User: The target is an HTH domain-containing protein from a Bacteroidota bacterium.

Target sequence: MNQQQRELVERIGVINEKLGLQPVAARVNALLLVSEKNRLTFDEIQEELQVSKSSVSNAINLLLSTGQIDYITLPGERKRYFRTNIEKWPRLIERLMDFAVMYRNLFREMMEMRHDKDPDFIRSVEGLIDFINRLLEEVPRMLNEYNQNRN

Starting binder: DDDDDDDDDDEERRRRVEQAAANLRQSHRNFNEAFREYKESDDDDEDERAFAFLAAVFSLYYFFSAMNLFLKAAKAAGMSKRERFSELLDILSN

In silico complex, binder last:
Amino acid sequence: MNQQQRELVERIGVINEKLGLQPVAARVNALLLVSEKNRLTFDEIQEELQVSKSSVSNAINLLLSTGQIDYITLPGERKRYFRTNIEKWPRLIERLMDFAVMYRNLFREMMEMRHDKDPDFIRSVEGLIDFINRLLEEVPRMLNEYNQNRN
Amino acid sequence: DDDDDDDDDDEERRRRVEQAAANLRQSHRNFNEAFREYKESDDDDEDERAFAFLAAVFSLYYFFSAMNLFLKAAKAAGMSKRERFSELLDILSN
Repeated sequence: MNQQQRELVERIGVINEKLGLQPVAARVNALLLVSEKNRLTFDEIQEELQVSKSSVSNAINLLLSTGQIDYITLPGERKRYFRTNIEKWPRLIERLMDFAVMYRNLFREMMEMRHDKDPDFIRSVEGLIDFINRLLEEVPRMLNEYNQNRN
Repeated sequence: DDDDDDDDDDEERRRRVEQAAANLRQSHRNFNEAFREYKESDDDDEDERAFAFLAAVFSLYYFFSAMNLFLKAAKAAGMSKRERFSELLDILSN
């Protein structure tokens, strides 16, 4: 990669980090977006970012779990080639909504198991549930409007 | 199938739980910071508020993903549902 591309990776990485992605994962995601190769191996990612193997492994696992990246294998090779899923952004929003429902229900169940009555903790969890409920109402409305305007 | 493999597998599963818990604690802190910044954002600065909202939404998604990985690792390590939820509550209480 040339110097201009390396600078773009860092700028996108900073934005990703500000949006809550951990520092190495933020830069792995940015690298896969900027790279002229459509896919990179583990070793290529590590070499380009100059970070430890354990950091790259942790970052890749986090990004796979969010669906922001995936991988393919090539015939005759055992290496995994990682790539961005940015073009599948509607699926990422759907996964967020599925998680929101699942974890709102989980938080409700966990509150039943809590025996202490710490008011600050209760308010924090209720605030989180309220934010999730707002998200579950607004995002589907926005997606429905987007799809209707395209048609 | 080997007894030596069983001991190594248990240690490896424990390491995965510990790593997943560490990732979960970090993502929880990241979300709490983003959510606080959103709640404190200036209503009159639309760009600041929009970015703060996006940061809260994305950091929440990362938090959910870390939680999912923790629960899977804890289940694979043989923790009961009650043990997994109790540990999760401990992480989220800090």

Reply: Every structure and binding change here is a computer prediction for that variant, not a measurement.

User: What happens if the first round swaps the binder's phenylalanine 64 to serine, leucine 69 to lysine and serine 93 to aspartate?

Reply: Predicted affinity falls sharply, so the starting design remains the parent. There, Phe64 on the binder's second helix nestles among the target's Leu96, Phe99, Ala100, Tyr103 and Ile132, Leu69 touches target Ser65, and Ser93 hydrogen-bonds to target Arg114. The variant has no reliable bound structure. Emptying that greasy pocket is a likely cause, though the swaps are not separated.

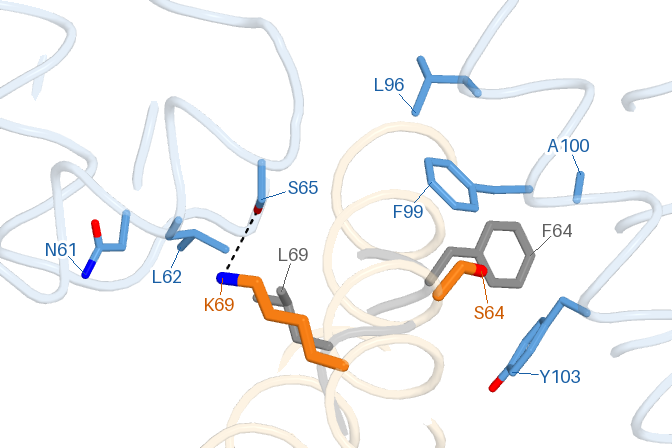
Phenylalanine 64 to serine and leucine 69 to lysine near target Phe99, Tyr103 and Ser65, with old side chains gray, new ones orange and target residues blue. In every panel, a dashed line is a polar contact in that particular model; only those that persist from model to model count as bonds in the text.

User: And alanine 56 to leucine?

Reply: It is expected to be a much weaker binder and is dropped. Ala56, on the second helix, only grazes target Phe131, and with leucine the complex cannot be modelled confidently. There is probably too little room for a larger side chain.

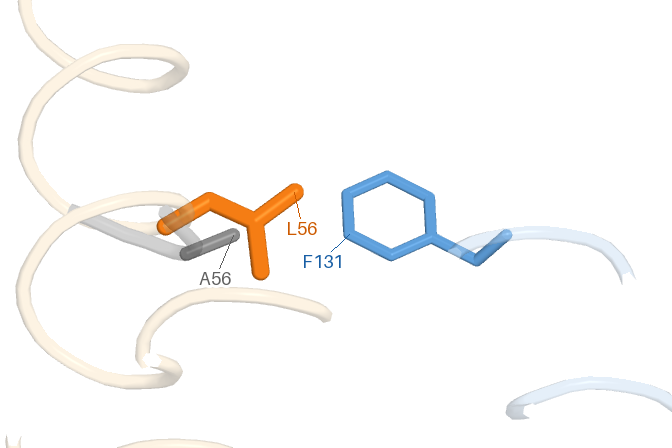
Alanine 56 to leucine beside target Phe131.

User: What about glutamine 19 to glutamate, on the first helix?

Reply: Predicted affinity is essentially unchanged, and the parent stays. Either side chain just brushes target Asn58, so the added charge seems to have little to act on.

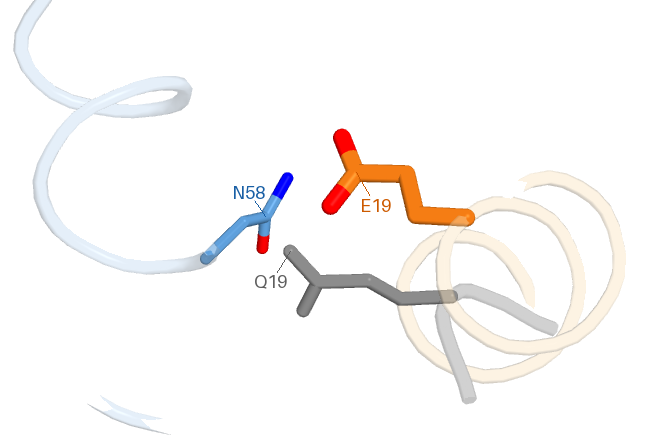
Glutamine 19 to glutamate near target Asn58.

User: Further along that helix, glutamine 26 to tyrosine?

Reply: This is predicted to bind better and becomes the parent. Both residues rest against Gln22 in a target loop. The partner is the same, but a broad, rigid ring may cover it better than a flexible amide does.

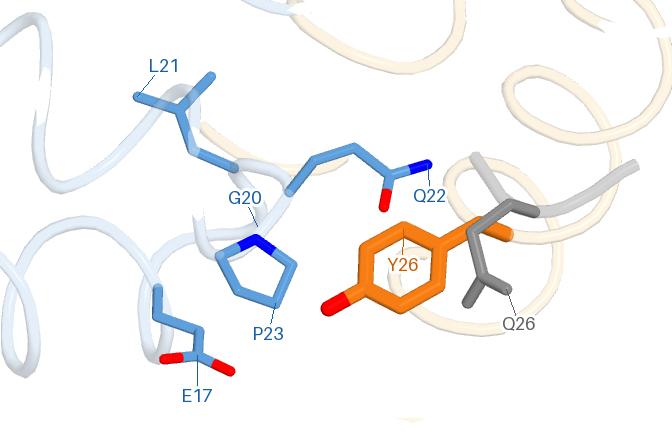
Glutamine 26 to tyrosine by target Gln22 and Pro23.

User: How does serine 65 to valine fare?

Reply: Predicted affinity rises, and valine is carried forward. On the second helix, the binder's serine touches target Thr66, whereas valine also reaches target Ser65 and Phe99. Its branched, nonpolar side chain plausibly fills a gap beside the Phe64 pocket.

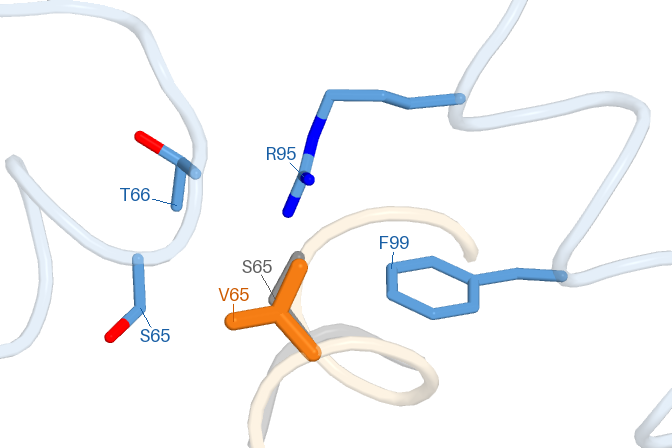
Serine 65 to valine among target Ser65, Thr66 and Phe99.

User: Suppose a round combines leucine 54 to serine, valine 65 to alanine and lysine 81 to leucine.

Reply: That is computed to be strongly unfavorable and is discarded. Ala65 only skims the surface valine presses against, Leu81 on the third helix loses lysine's salt bridge to target Glu109, and position 54 hardly touches target Leu19 either way. The binder's Asn23, Ser59 and Tyr61 also lose hydrogen bonds. The looser fit at 65 agrees with the previous round but may not be the whole cause.

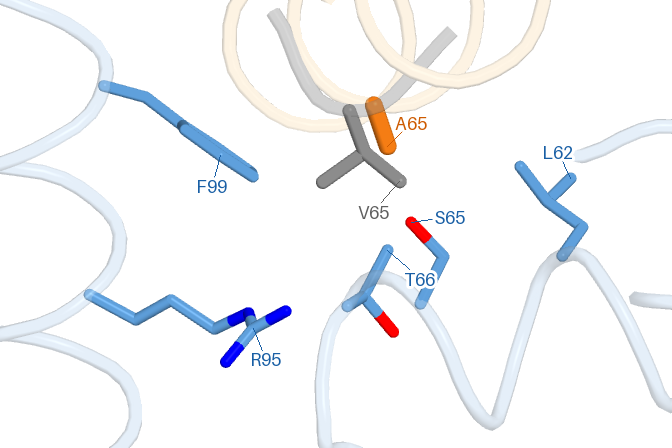
Valine 65 to alanine near target Ser65, Thr66 and Phe99.

User: What about leucine 69 to asparagine with leucine 71 to phenylalanine?

Reply: The pair is expected to make a stronger binder and joins the parent. Asn69 turns simple contact with target Ser65 into a hydrogen bond, suiting that hydroxyl. Phe71 lies against target Tyr103 and Leu106, which leucine scarcely reaches. Either second-helix swap could be responsible. The binder's Lys81 loses its salt bridge here too, so that bridge looks dispensable.

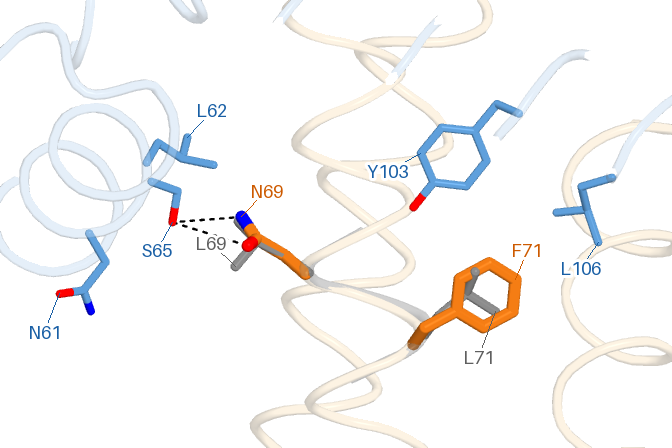
Leucine 69 to asparagine and leucine 71 to phenylalanine by target Ser65, Tyr103 and Leu106.

User: And asparagine 23 to glutamine, phenylalanine 51 to leucine and asparagine 68 to glycine?

Reply: Predicted affinity falls, so the parent stands. Gln23 keeps the hydrogen bond to target Gln22, but Leu51 gives up most of the ring's contact with target Lys18 and Leu19. Gly68 retains a backbone hydrogen bond to target Tyr103 while losing contact with Phe99. Lost packing may explain it, and glycine can also destabilize a helix.

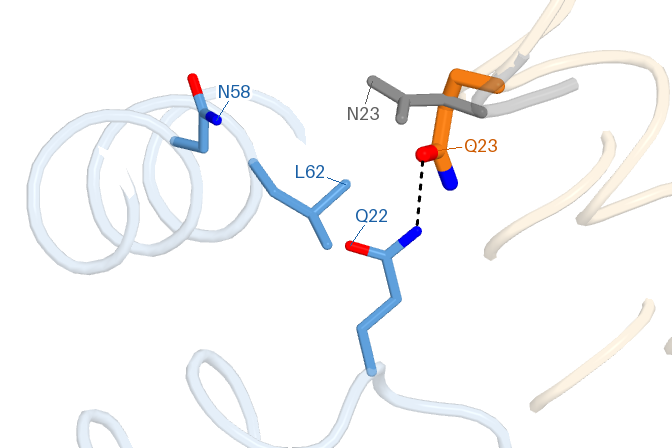
Asparagine 23 to glutamine near target Gln22, Asn58 and Leu62.

User: What comes of glutamine 19 to leucine, asparagine 68 to aspartate and leucine 89 to methionine?

Reply: They are computed to be about neutral and are not kept. Neither residue at 19 holds a steady contact. Asp68 adds a hydrogen bond to target Tyr103, while Met89, on the third helix, adds target Phe121 to leucine's partners, Met110 and Arg114. Extra contacts need not bring a predicted gain.

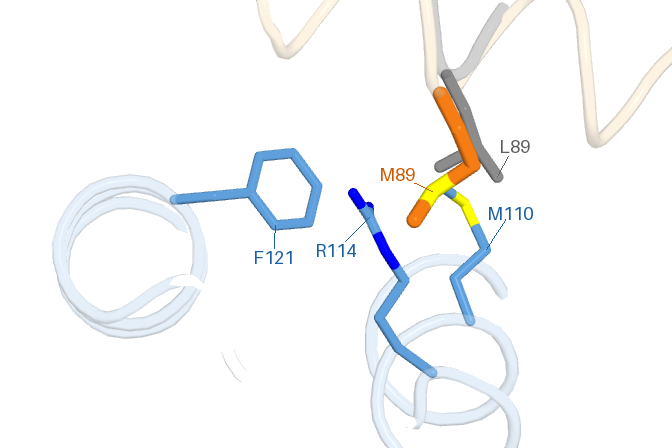
Leucine 89 to methionine by target Met110, Arg114 and Phe121.

User: How about tyrosine 26 to glutamine, phenylalanine 63 to leucine and asparagine 68 to glutamate?

Reply: This variant is predicted to bind worse and is set aside. Gln26 still touches target Gln22 but undoes an earlier favorable swap, and Leu63 loses the ring's contact with target Phe107. Glu68 bonds to target Tyr103 much as aspartate does, so the lost rings are the likelier causes.

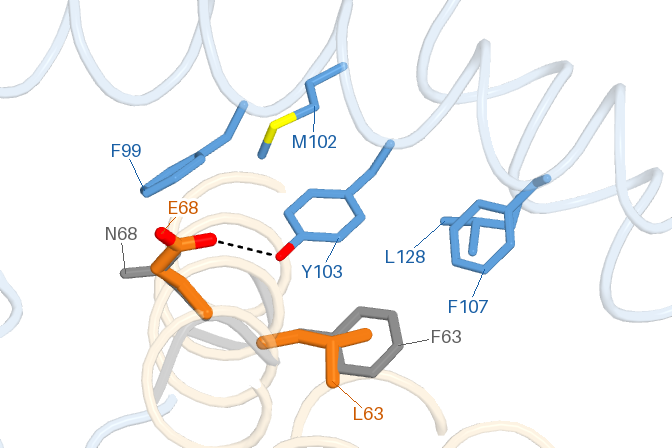
Phenylalanine 63 to leucine and asparagine 68 to glutamate near target Phe107, Phe99 and Tyr103.

User: What if asparagine 68 to aspartate and leucine 89 to methionine come without the swap at 19?

Reply: Predicted affinity holds level, as does the choice of parent. Asp68 again adds its bond to target Tyr103. Met89 stays on target Met110 but trades Arg114 for Lys117, suggesting that its flexible tip has no settled site.

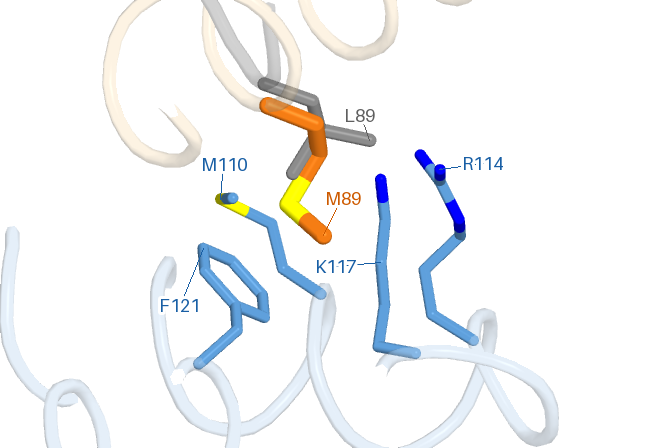
Leucine 89 to methionine among target Met110, Arg114 and Lys117.

User: And phenylalanine 53 to tryptophan, tyrosine 62 to valine and asparagine 68 to tyrosine?

Reply: The combination is computed to be unfavorable and is left behind. Tyr62, midway along the second helix, spans target Gly20, Leu21, Thr66 and Gln68 and hydrogen-bonds to the last, while valine barely reaches Leu21. Trp53 keeps target Leu135 but exchanges Phe131 for Met142, and Tyr68 keeps asparagine's contacts. Shrinking 62 is the main suspect, though it is not isolated.

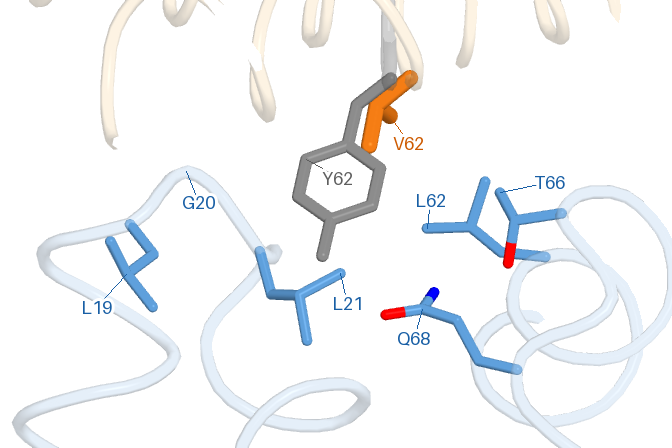
Tyrosine 62 to valine near target Gly20, Leu21, Thr66 and Gln68.

User: What does tyrosine 38 to arginine do?

Reply: It is predicted to bind about as well, and the parent is retained. This first-helix residue leaves target Phe131 and puts a positive charge near target Arg134. The binder's Ser59 also loses its hydrogen bond to the backbone of target Leu19. The contacts do not explain why this costs so little.

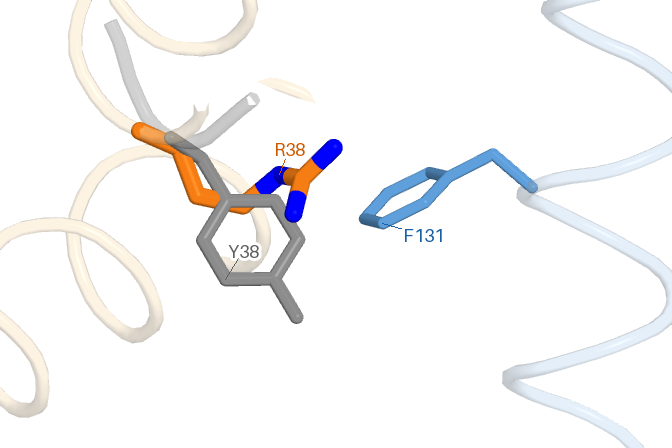
Tyrosine 38 to arginine near target Phe131.

User: And phenylalanine 63 to tryptophan?

Reply: Predicted affinity hardly moves, so phenylalanine stays. Tryptophan keeps the contact with target Phe107 and extends to Leu128. This nonpolar patch apparently accepts either ring.

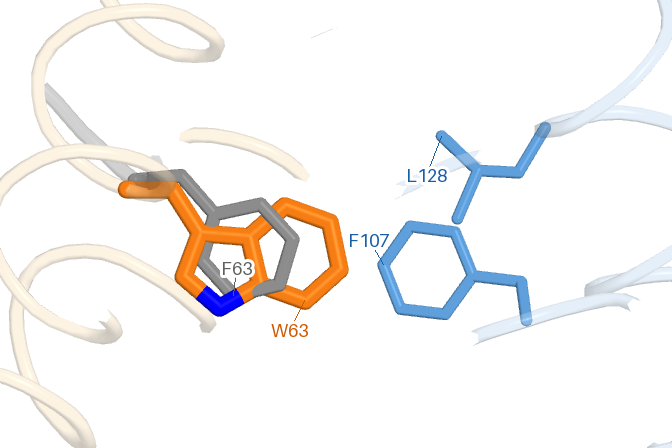
Phenylalanine 63 to tryptophan by target Phe107 and Leu128.

User: How does serine 59 to tyrosine turn out?

Reply: It is expected to be a weaker binder and is not adopted. Serine's hydrogen bond to the backbone of target Leu19 gives way to a ring lying on Leu19 and Gly20, and the binder's Phe53 and Ala55 lose contacts. Since the arginine 38 variant sheds that bond without a predicted penalty, crowding is the likelier reason.

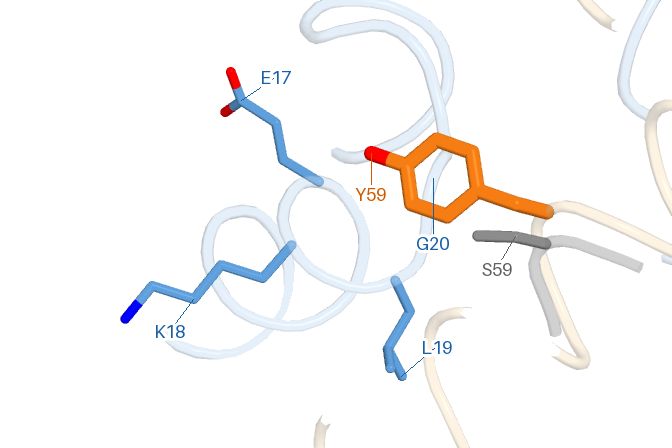
Serine 59 to tyrosine beside target Leu19 and Gly20.

User: What about serine 86 to glutamate with leucine 89 to methionine?

Reply: The computed effect is negligible, and the parent is unchanged. Neither residue at 86 steadily touches the target, while Met89 keeps target Met110 and lets go of Arg114. This part of the third helix seems tolerant.

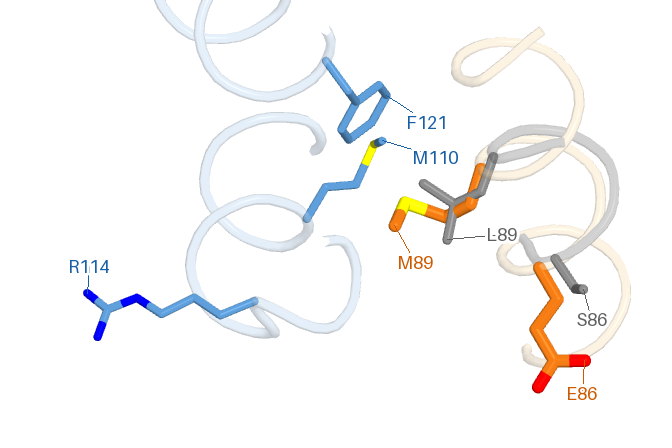
Serine 86 to glutamate and leucine 89 to methionine near target Met110 and Arg114.

User: And asparagine 30 to serine, phenylalanine 58 to methionine and glutamate 87 to arginine?

Reply: Predicted affinity rises, making this the parent. Ser30 gives up a hydrogen bond to the backbone of target Gly20, Met58 rests on target Leu19 as phenylalanine does, and position 87 has no stable contact either way. Meanwhile the binder's Tyr26, Leu54 and Tyr61 gain contact with target Pro23, Leu19 and Leu92, respectively. Slimmer side chains may let the helices settle closer, but no single swap can be credited.

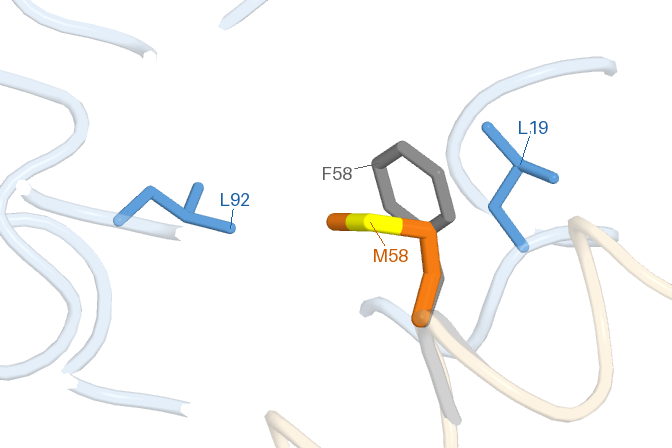
Phenylalanine 58 to methionine near target Leu19 and Leu92.

User: Which design is best overall?

Reply: That latest parent, which has a confidently modelled interface and is predicted to bind far better than the start. It carries Tyr26, Ser30, Met58, Val65, Asn69, Phe71 and Arg87.

Final binder: DDDDDDDDDDEERRRRVEQAAANLRYSHRSFNEAFREYKESDDDDEDERAFAFLAAVMSLYYFFVAMNNFFKAAKAAGMSKRERFSRLLDILSN

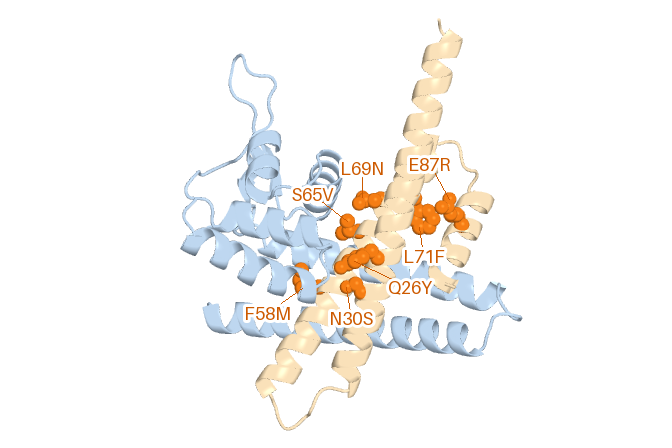
The whole final complex, with the target pale blue, the binder pale orange and side chains that differ from the start as orange spheres.

User: So what does this target want from a binder?

Reply: The predictions favor a largely nonpolar second helix rich in aromatic rings. The binder's Phe64 fills the pocket around target Phe99 and Tyr103, Tyr61 packs and hydrogen-bonds at target Thr66 and Arg95, and Tyr62 reaches the target's Gly20 loop. Rings also appear to suit binder positions 51, 63 and 71, facing target Leu19, Phe107 and Tyr103, respectively, though that evidence comes mostly from combined swaps, as does the case for polar Asn69.

The clearest predicted gains are tyrosine at binder position 26, over target Gln22, and valine at 65, against target Thr66 and Phe99. Positions 19, 38, 86 and 89 tolerate the swaps tried, and an extra hydrogen bond from 68 shows no predicted benefit. The predictions argue against bulk at 56 and 59 and, more tentatively, against shrinking the side chains at 51 and 62 through 65.